# An antibody against a Secretin/TonB short N-terminal domain

An arginine on one strand of the target gathers backbone hydrogen bonds from both chains of the starting antibody Fv. The target is a Secretin/TonB short N-terminal domain-containing protein from an unclassified Variovorax. Every structure and binding outcome here is computed, and none is measured.

Target sequence: MTGLSFANTRDFDVRSGELRPALDAFIAQSGVQLIYKMEDVKDLSTRGVKGKIAPDAALDKLLDGTRLHIRRGQDGAMVLIAAPAAKPIAMPAAADRKP

Starting design: VH: QVQLQESGPGLVKPSQTLSLTCTVSGGSISDRFYQWSWIRQPPGKGLEWIGVIQGEGFTNYSPSLKSRVSISWDTSKNQFSLKLSSVTPADTAVYYCARDYIPLGPTAFDYWGQGTMVTVSS VL: QSALTQPPSVSGTPGQSVTISCAGANNNNGSWDYASWYQQLPGTAPKLMIYKVNKRPSGIPDRFSGSKSGNTASLTISGLQAEDEADYYCASGSWFTDPVFGTGTKLTVL

Predicted complex (target, then binder):
């Protein structure tokens, strides 16, 4: 179901505190289906988010300082994944020139 | 080091199915922190995103192409593939495969293949 | 899908700064938190220069910088060099929308 426009802004007022309740508030305020493992979120905190912003930007702000990242889900859902402390692979210097 | 390489026929006749494969080396395509896209560029024109495969094999396709496109992968061969059915000359383009490292965001394609030119002509 | 609007061309001389704009269509709100920029040299694949508006991948010099204001993203190249002559593309999108590329800008170094 794609009845929500996720490019549209919403009014968010999510308090700082434990992340899991903040995610419940985010879901209520955005209407977004959010999928995550409880073990990935249960011991995390958030600084909250307040303002008229797009839902995925709001969720990114809620996740600041955590190892959680947003991924696309099916049917317009968001999925949270917990990354290890992986480094981005460096861009090769000029090595991509074609023959 | 991660490298991507497109392969497939360079010439396809109208109404046939264009089929391309991207071979990935230096990393696993099934790593859930990466997503893998096909992007094309008609000669002298801009870039057009076609679709993505990620996670447990979930796919998303450009709405303009969705009825004709299929992306799949073979994780044992570390390859992902594009099929575009019912092609016309408007599908003539350089086709790129590209990687997005999810922590960098949804439009951050950090590695690209060199591209393969596909011409749709009688 | 409407492409994002970029000027067709910009030019500058070595050592100067140039700015390339990228504007959304009407009602293209909220997508600029993930804006990215690509450099494409002739005959080569695009190269990621900027992600998340203003972040640089490893190996990209700090003379490439990004910003946003309203419904517009901008790429600024300071200390312009001859090898910066290329096509530049912006992209926008979100985890719920498809990536949309800009129309492209040819940068000429005079």
């Amino acid at each position: 179901m794609t009845g929500l426009s996720f490019a549209n802004t919403r009014d968010f007022d999510v308090r700082s505190g434990e992340l899991r309740p903040a995610l419940d508030a985010f879901i209520a305020q955005s209407g977004v289906q959010l999928i995550y493992k409880m073990e990935d979120v249960k011991d995390l905190s958030t600084r909250g988010v307040k303002g008229k912003i797009a839902p995925d930007a709001a969720l990114d702000k809620l996740l600041d300082g955590t190892r959680l990242h947003i991924r696309r889900g099916q049917d317009g859902a968001m999925v949270l994944i917990a990354a290890p402390a992986a480094k981005p692979i460096a861009m090769p210097a000029a090595a991509d020139r074609k023959p | 080091q991660v490298q991507l390489q497109e392969s497939g026929p360079g010439l396809v006749k109208p109404s046939q199915t264009l089929s391309l494969t991207c071979t990935v080396s230096g990393g696993s395509i099934s790593d859930r922190f990466y997503q893998w896209s096909w992007i094309r560029q008609p000669p002298g024109k801009g870039l057009e995103w076609i679709g993505v495969i990620q996670g447990e094999g979930f796919t998303n396709y450009s709405p303009s192409l969705k009825s004709r496109v299929s992306i799949s992968w073979d994780t044992s061969k570390n390859q992902f593939s594009l099929k575009l059915s019912s092609v016309t000359p408007a599908d003539t383009a350089v086709y790129y495969c590209a990687r997005d490292y999810i922590p960098l965001g949804p439009t951050a394609f950090d590695y690209w293949g060199q591209g393969t030119m596909v011409t749709v002509s009688s | 899908q409407s492409a994002l609007t970029q000027p067709p061309s910009v030019s500058g001389t070595p050592g100067q700064s140039v700015t390339i704009s990228c504007a959304g269509a009407n009602n293209n709100n909220g997508s600029w938190d993930y804006a990215s920029w690509y450099q494409q040299l002739p005959g080569t694949a695009p190269k990621l220069m900027i992600y998340k508006v203003n972040k640089r991948p490893s190996g990209i010099p700090d003379r490439f910088s990004g910003s946003k204001s309203g419904n517009t993203a901008s790429l600024t190249i300071s200390g312009l060099q001859a090898e910066d002559e290329a096509d530049y593309y912006c992209a926008s999108g979100s985890w719920f929308t498809d990536p949309v590329f800009g129309t492209g800008t040819k940068l000429t170094v005079l």

Numbering runs sequentially along each chain. The arginine is target Arg72, and each round is compared with the working design, the best so far.

## Around the arginine strand

After heavy-chain Phe58→Tyr/Asp110→Met and light-chain Ser58→Leu/Ser94→Asp, does the binder attach better? No, it is predicted to attach far less well. Beforehand, heavy-chain Phe58 rests on target Gln74, light-chain Ser94 makes a backbone hydrogen bond with target Arg72, and the other two lack steady contacts. No reliable pose emerges to single out a cause.

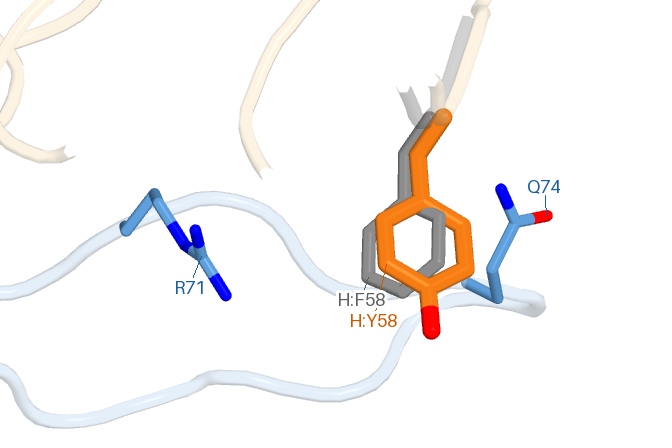
Heavy-chain Phe58→Tyr, overlaid on the earlier pose near target Arg71 and Gln74, with the old side chain gray, the new orange and target residues blue. Only one of the repeated predictions is pictured each time, with dashes for its possible hydrogen bonds; only those that persist from model to model count as bonds in the text.

What is the verdict on heavy-chain Pro106→Phe/Tyr111→Asn and light-chain Phe96→Val? Unfavourable, with weaker predicted binding. The original heavy-chain residues graze target Arg72 and lie against Pro92, respectively, while light-chain Phe96 covers target Phe6, Val32, Asp56, Gly76 and Met78. Valine may be too small for that patch, but the pose is uncertain and the mutations are confounded.

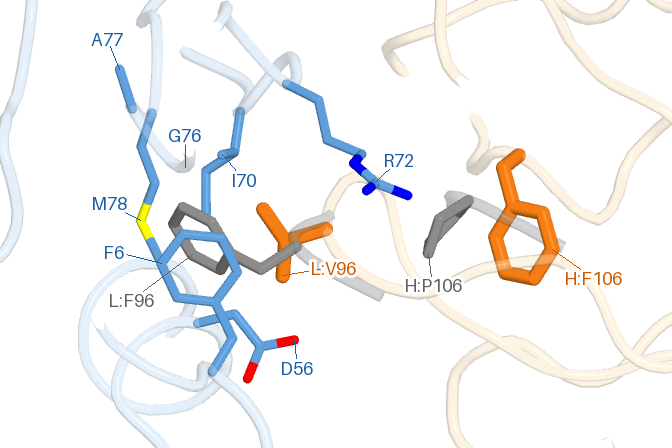
Light-chain Phe96→Val and heavy-chain Pro106→Phe near target Phe6, Asp56, Arg72 and Met78.

Would light-chain Phe96→Tyr bind less well than the working design? No, it is predicted to bind better, and is carried forward. As the pose shifts, this CDR-L3 ring keeps target Asp56, Gly76 and Met78, exchanging Phe6 and Val32 for Pro55. Tyrosine may suit a partly polar patch, though no new hydrogen bond from it appears.

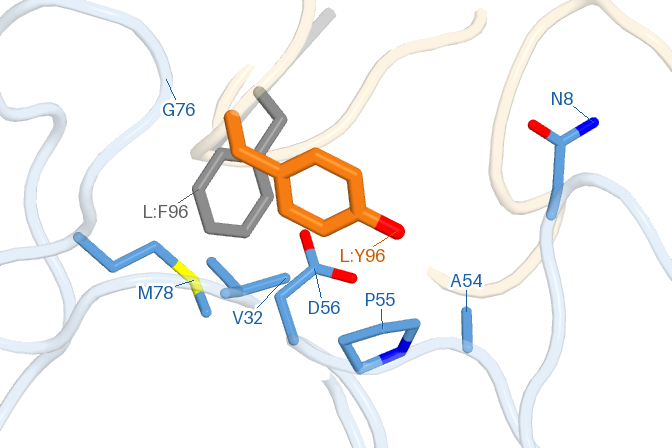
Light-chain Phe96→Tyr near target Pro55, Asp56, Gly76 and Met78.

## The first and second CDR loops

Would heavy-chain Phe33→Tyr and light-chain Asn29→Leu improve the binder? Probably not; predicted binding is far worse. Heavy-chain Phe33 sits against target His69, Ile81, Ala82 and Ala83, while light-chain Asn29 only brushes target Asn8. Without a dependable pose, the contacts cannot explain the loss.

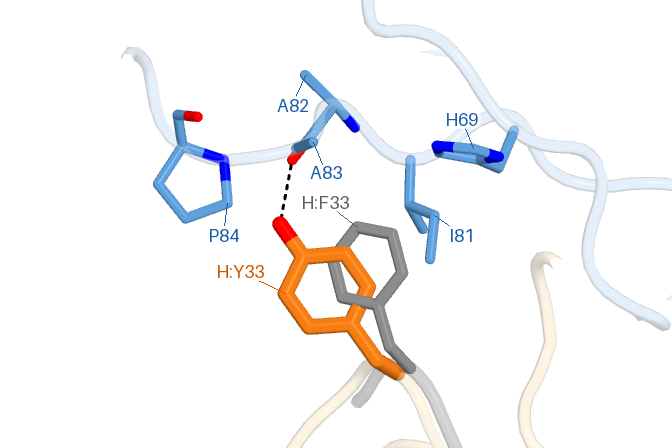
Heavy-chain Phe33→Tyr near target His69 and Ile81 through Pro84.

Does heavy-chain Phe33→Tyr with light-chain Tyr34→Arg/Ser94→Thr lose or gain affinity? It loses predicted affinity. In a shifted pose, heavy-chain Tyr33 leaves target His69, reaches Pro84 and hydrogen-bonds to the Ala82 backbone. Light-chain Arg34 forms salt bridges with target Asp56 and Asp60, replacing tyrosine's packing and hydrogen bonds. Light-chain Thr94 touches target Asp56 but lacks serine's backbone bond to Arg72. The new charge pairs may not repay these losses.

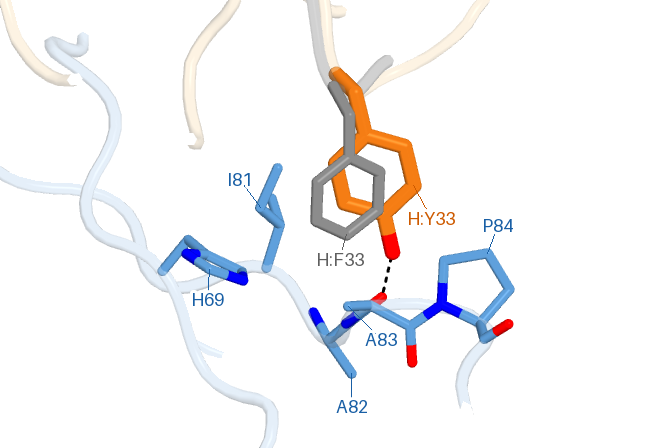
Heavy-chain Phe33→Tyr beside target Ile81, Ala82, Ala83 and Pro84.

Does the binder attach better after heavy-chain Gln54→Phe? No, predicted attachment is far weaker. The CDR-H2 glutamine lies against target Arg71 and hydrogen-bonds to the Arg72 backbone. Phenylalanine yields no trustworthy pose, perhaps because its ring crowds the strand.

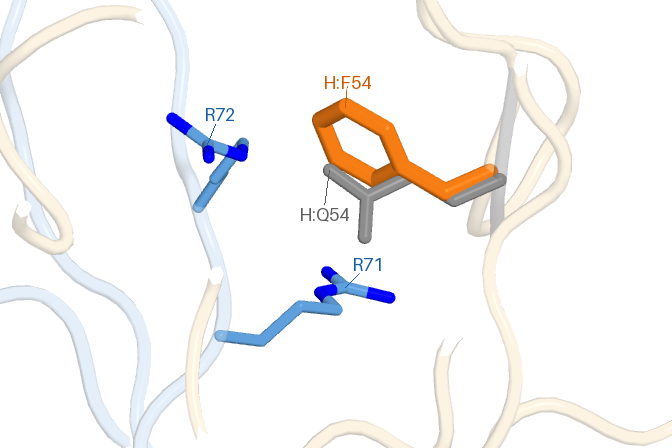
Heavy-chain Gln54→Phe, overlaid on the earlier pose beside target Arg71 and Arg72.

How does heavy-chain Arg32→Glu/Gln54→Pro fare? Favourably: predicted binding improves, and both mutations stay. Heavy-chain Glu32 packs against target Ile81, replacing a hydrogen bond to the Ala82 backbone, while heavy-chain Pro54 only skims target Arg71 and Arg72. Glutamine's hydrogen bond thus looks dispensable, making bulk the likelier problem with phenylalanine. Swapping positive charge for negative may also suit these arginines, though neither mutation is tested alone.

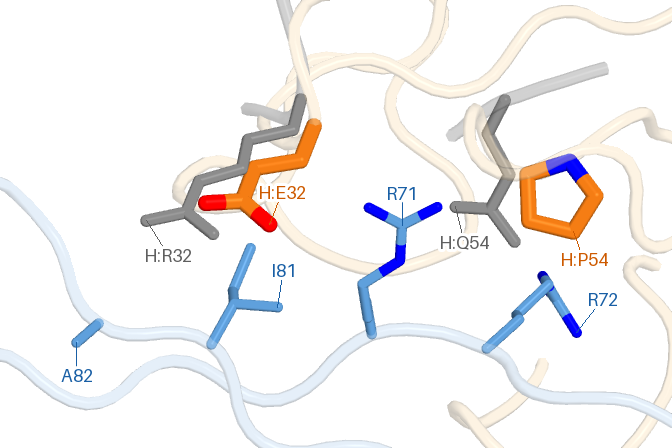
Heavy-chain Arg32→Glu/Gln54→Pro near target Arg71, Arg72, Ile81 and Ala82.

Would heavy-chain Pro106→Gly and light-chain Gly30→Lys/Ser31→Pro bind less well? Yes, far less well in the prediction, with no settled pose. Beforehand, heavy-chain Pro106 makes a backbone hydrogen bond with target Arg72, light-chain Gly30 has no steady partner, and light-chain Ser31 grazes target Phe6, Ala7 and Ala54. Each mutation adds or removes glycine or proline, so loop shape may suffer.

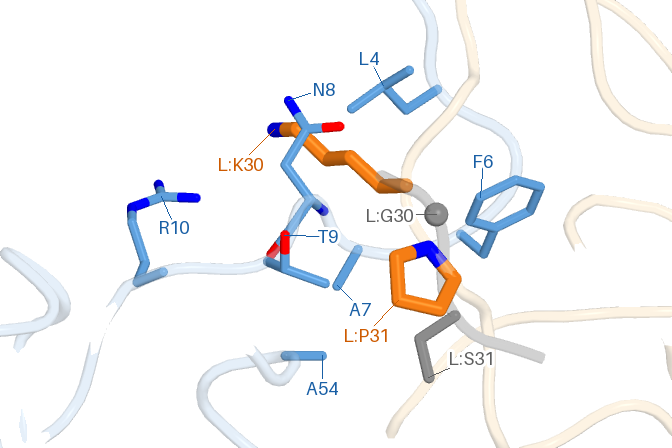
Light-chain Gly30→Lys/Ser31→Pro, overlaid on the earlier pose near target Phe6, Ala7 and Ala54.

## CDR-H3 and the target's tail

Would heavy-chain Phe33→Thr/Pro103→Tyr and light-chain Asp33→Glu improve the binder? Probably, yes; predicted binding strengthens and all three are kept. Heavy-chain Tyr103 retains proline's contact with target His69, adds Ala83, Ala85 and Ala86, and hydrogen-bonds to the Pro84 backbone. Heavy-chain Thr33 gives up phenylalanine's packing, while light-chain residue 33 still only brushes target Ala57. The pose shifts, and heavy-chain Asp31 and Tyr101 bond with target Lys87. Plausibly, the smaller threonine makes room for a ring that covers more of the tail.

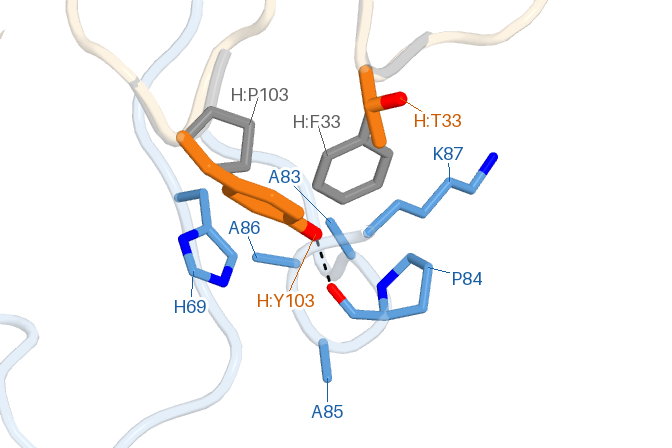
Heavy-chain Phe33→Thr/Pro103→Tyr near target His69 and Ala83 through Lys87, with the old binder overlaid on the new pose.

Does heavy-chain Tyr111→Trp lose or gain affinity? Neither, by prediction, so tyrosine stays. In a shifted pose, a hydrogen bond to the target Ala90 backbone gives way to packing on Pro92. The exchange seems roughly even.

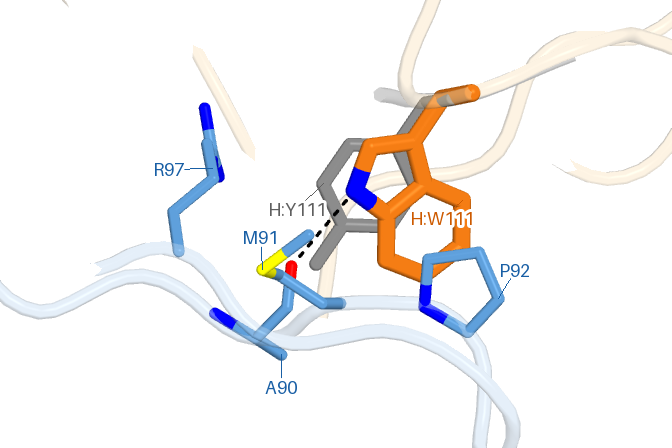
Heavy-chain Tyr111→Trp near target Ala90, Met91 and Pro92.

## Facing the paired arginines

Does the binder attach better after heavy-chain Gln35→Asp/Thr107→Val? No, it is predicted to attach less well. Heavy-chain Gln35 packs against target Arg71 and Arg72 and hydrogen-bonds to the latter's backbone, whereas aspartate offers only a salt bridge to Arg71. Heavy-chain residue 107 goes from no steady contact to grazing target Arg72, and heavy-chain Pro54 loses contacts with both arginines.

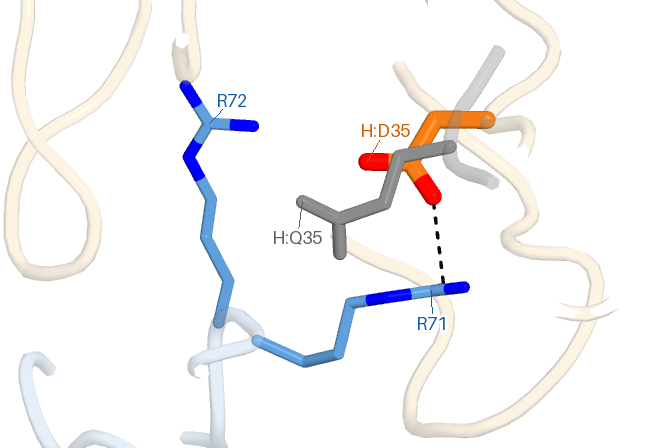
Heavy-chain Gln35→Asp beside target Arg71 and Arg72.

What is the verdict on heavy-chain Gln35→Asp alone? Unfavourable, with weaker predicted binding. The salt bridge to target Arg71 again replaces glutamine's contacts, and heavy-chain Pro54 loses the same contacts as the pose shifts. Aspartate is shorter and cannot donate a side-chain hydrogen bond, which probably outweighs its complementary charge.

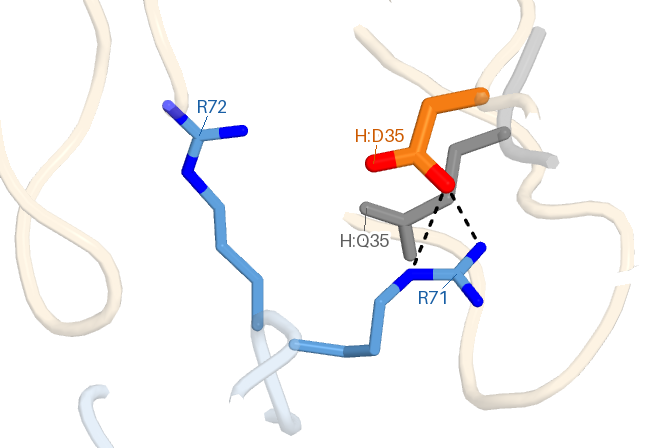
The single mutation heavy-chain Gln35→Asp near target Arg71 and Arg72.

## CDR-H3 and its neighbouring loops

Would heavy-chain Asp31→Glu/Tyr101→Phe/Pro106→Ala and light-chain Pro99→His bind less well? Yes, predicted binding is far weaker. Beforehand, heavy-chain Asp31 forms a salt bridge with target Lys87, and heavy-chain Tyr101 bonds to that lysine's backbone and packs against it and Ile89. Both prolines contact target Arg72. Losing their rigidity or the tyrosine hydroxyl could matter, but no reliable pose is available to tell.

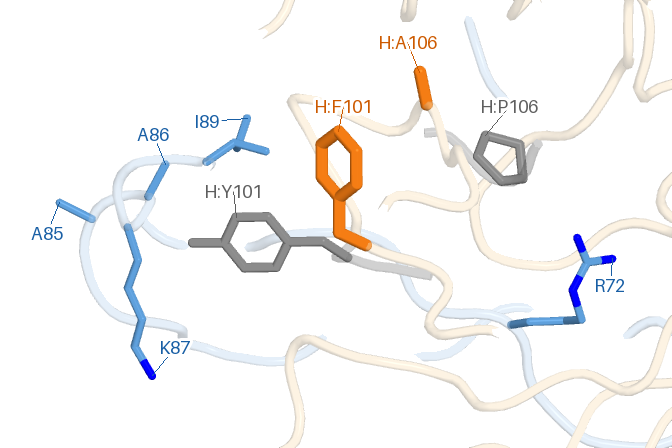
Heavy-chain Tyr101→Phe/Pro106→Ala, overlaid on the earlier pose near target Arg72, Lys87 and Ile89.

Would heavy-chain Asp100→Gly improve the binder? Probably not; predicted binding looks unchanged, and the working design stands. Neither residue steadily touches the target. Elsewhere, heavy-chain Ile102 gains target His69 while heavy-chain Asp31 loses its salt bridge to target Lys87, changes that may offset each other.

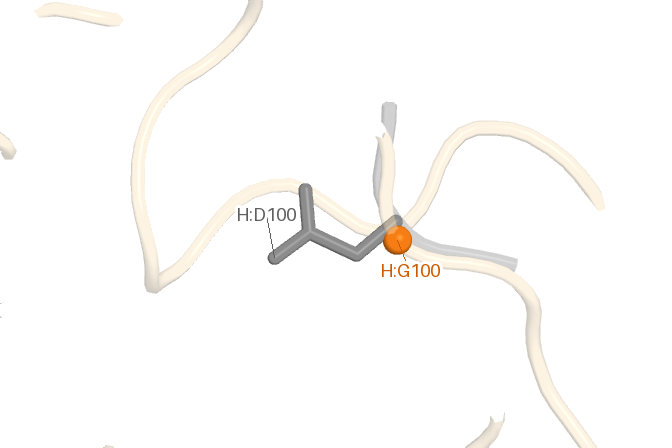
Heavy-chain Asp100→Gly, with no target residue close enough to be drawn.

Does heavy-chain Tyr34→Ser/Asp100→Gly/Thr107→Val with light-chain Asn28→Asp lose or gain affinity? It gains predicted affinity and becomes the working design. Heavy-chain residue 34 loses a faint contact with target Lys87, and none of the new heavy-chain residues touches the target steadily. Light-chain Asp28 newly brushes target Ala7. The pose shifts, again bringing heavy-chain Ile102 onto target His69, but direct contacts do not explain the gain.

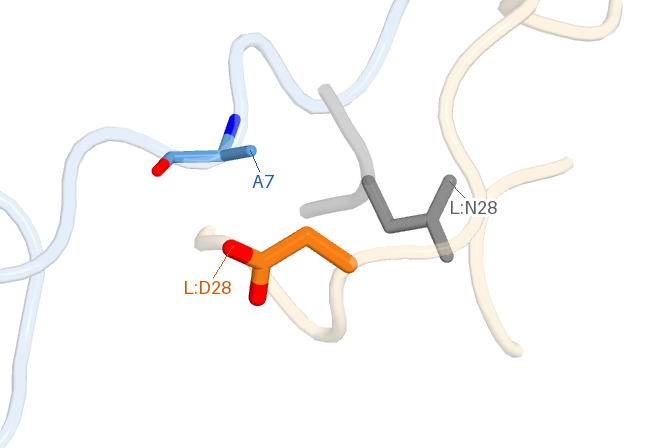
Light-chain Asn28→Asp near target Ala7, with the old binder overlaid on the new pose.

Does the binder attach better after heavy-chain Gln35→Tyr and light-chain Asp28→His/Ser94→Arg/Asp98→Leu? No, predicted attachment is far weaker, and the pose is unresolved. Heavy-chain Gln35 and light-chain Ser94 originally bond with target Arg72, while light-chain Asp28 and Asp98 graze target Ala7 and Arg72, respectively. Added bulk and a more positive charge may both disfavour approach to the arginine.

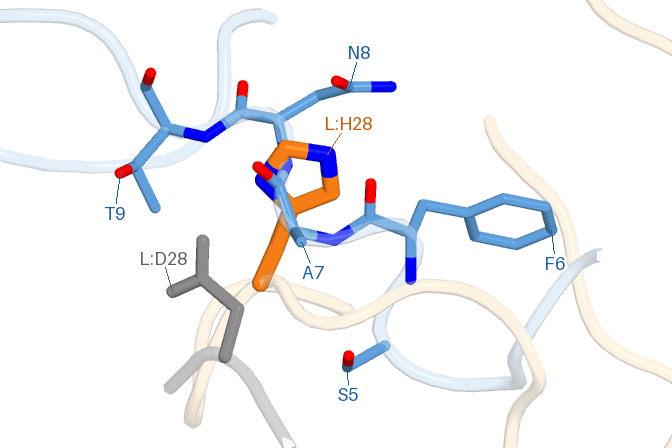
Light-chain Asp28→His, overlaid on the earlier pose near target Ser5 through Thr9.

## The whole interface

The best design combines heavy-chain Arg32→Glu/Phe33→Thr/Tyr34→Ser/Gln54→Pro/Asp100→Gly/Pro103→Tyr/Thr107→Val with light-chain Asn28→Asp/Asp33→Glu/Phe96→Tyr. It is predicted to bind far better than the start, with a confidently modelled interface.

Its sequence: VH: QVQLQESGPGLVKPSQTLSLTCTVSGGSISDETSQWSWIRQPPGKGLEWIGVIPGEGFTNYSPSLKSRVSISWDTSKNQFSLKLSSVTPADTAVYYCARGYIYLGPVAFDYWGQGTMVTVSS VL: QSALTQPPSVSGTPGQSVTISCAGANNDNGSWEYASWYQQLPGTAPKLMIYKVNKRPSGIPDRFSGSKSGNTASLTISGLQAEDEADYYCASGSWYTDPVFGTGTKLTVL

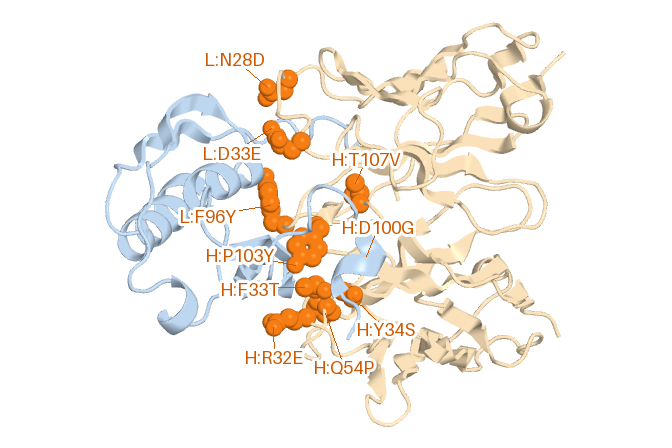
The final complex, with the target pale blue, the binder pale orange and side chains that differ from the start as orange spheres.

The predictions favour a close fit around target Arg71 and Arg72: a hydrogen-bond-donating glutamine at heavy-chain 35, a compact residue at heavy-chain 54, and backbone bonds from heavy-chain Pro106 and light-chain Ser94 and Thr97. Heavy-chain Glu56 supplies a salt bridge to target Arg71.

On either side, they favour aromatic and hydrophobic coverage. Light-chain Tyr34, Trp95 and Tyr96 surround target Asp56, with the latter two reaching Met78. Heavy-chain Ile102 covers target His69 and Ile81, and heavy-chain Tyr103 extends to Pro84 and Ala85.

The clearest things to avoid are phenylalanine at heavy-chain 54 and aspartate at heavy-chain 35, where a salt bridge displaces packing and a hydrogen bond. Replacing heavy-chain Pro106 or light-chain Ser94 also accompanies weaker predicted binding every time, though always alongside other mutations.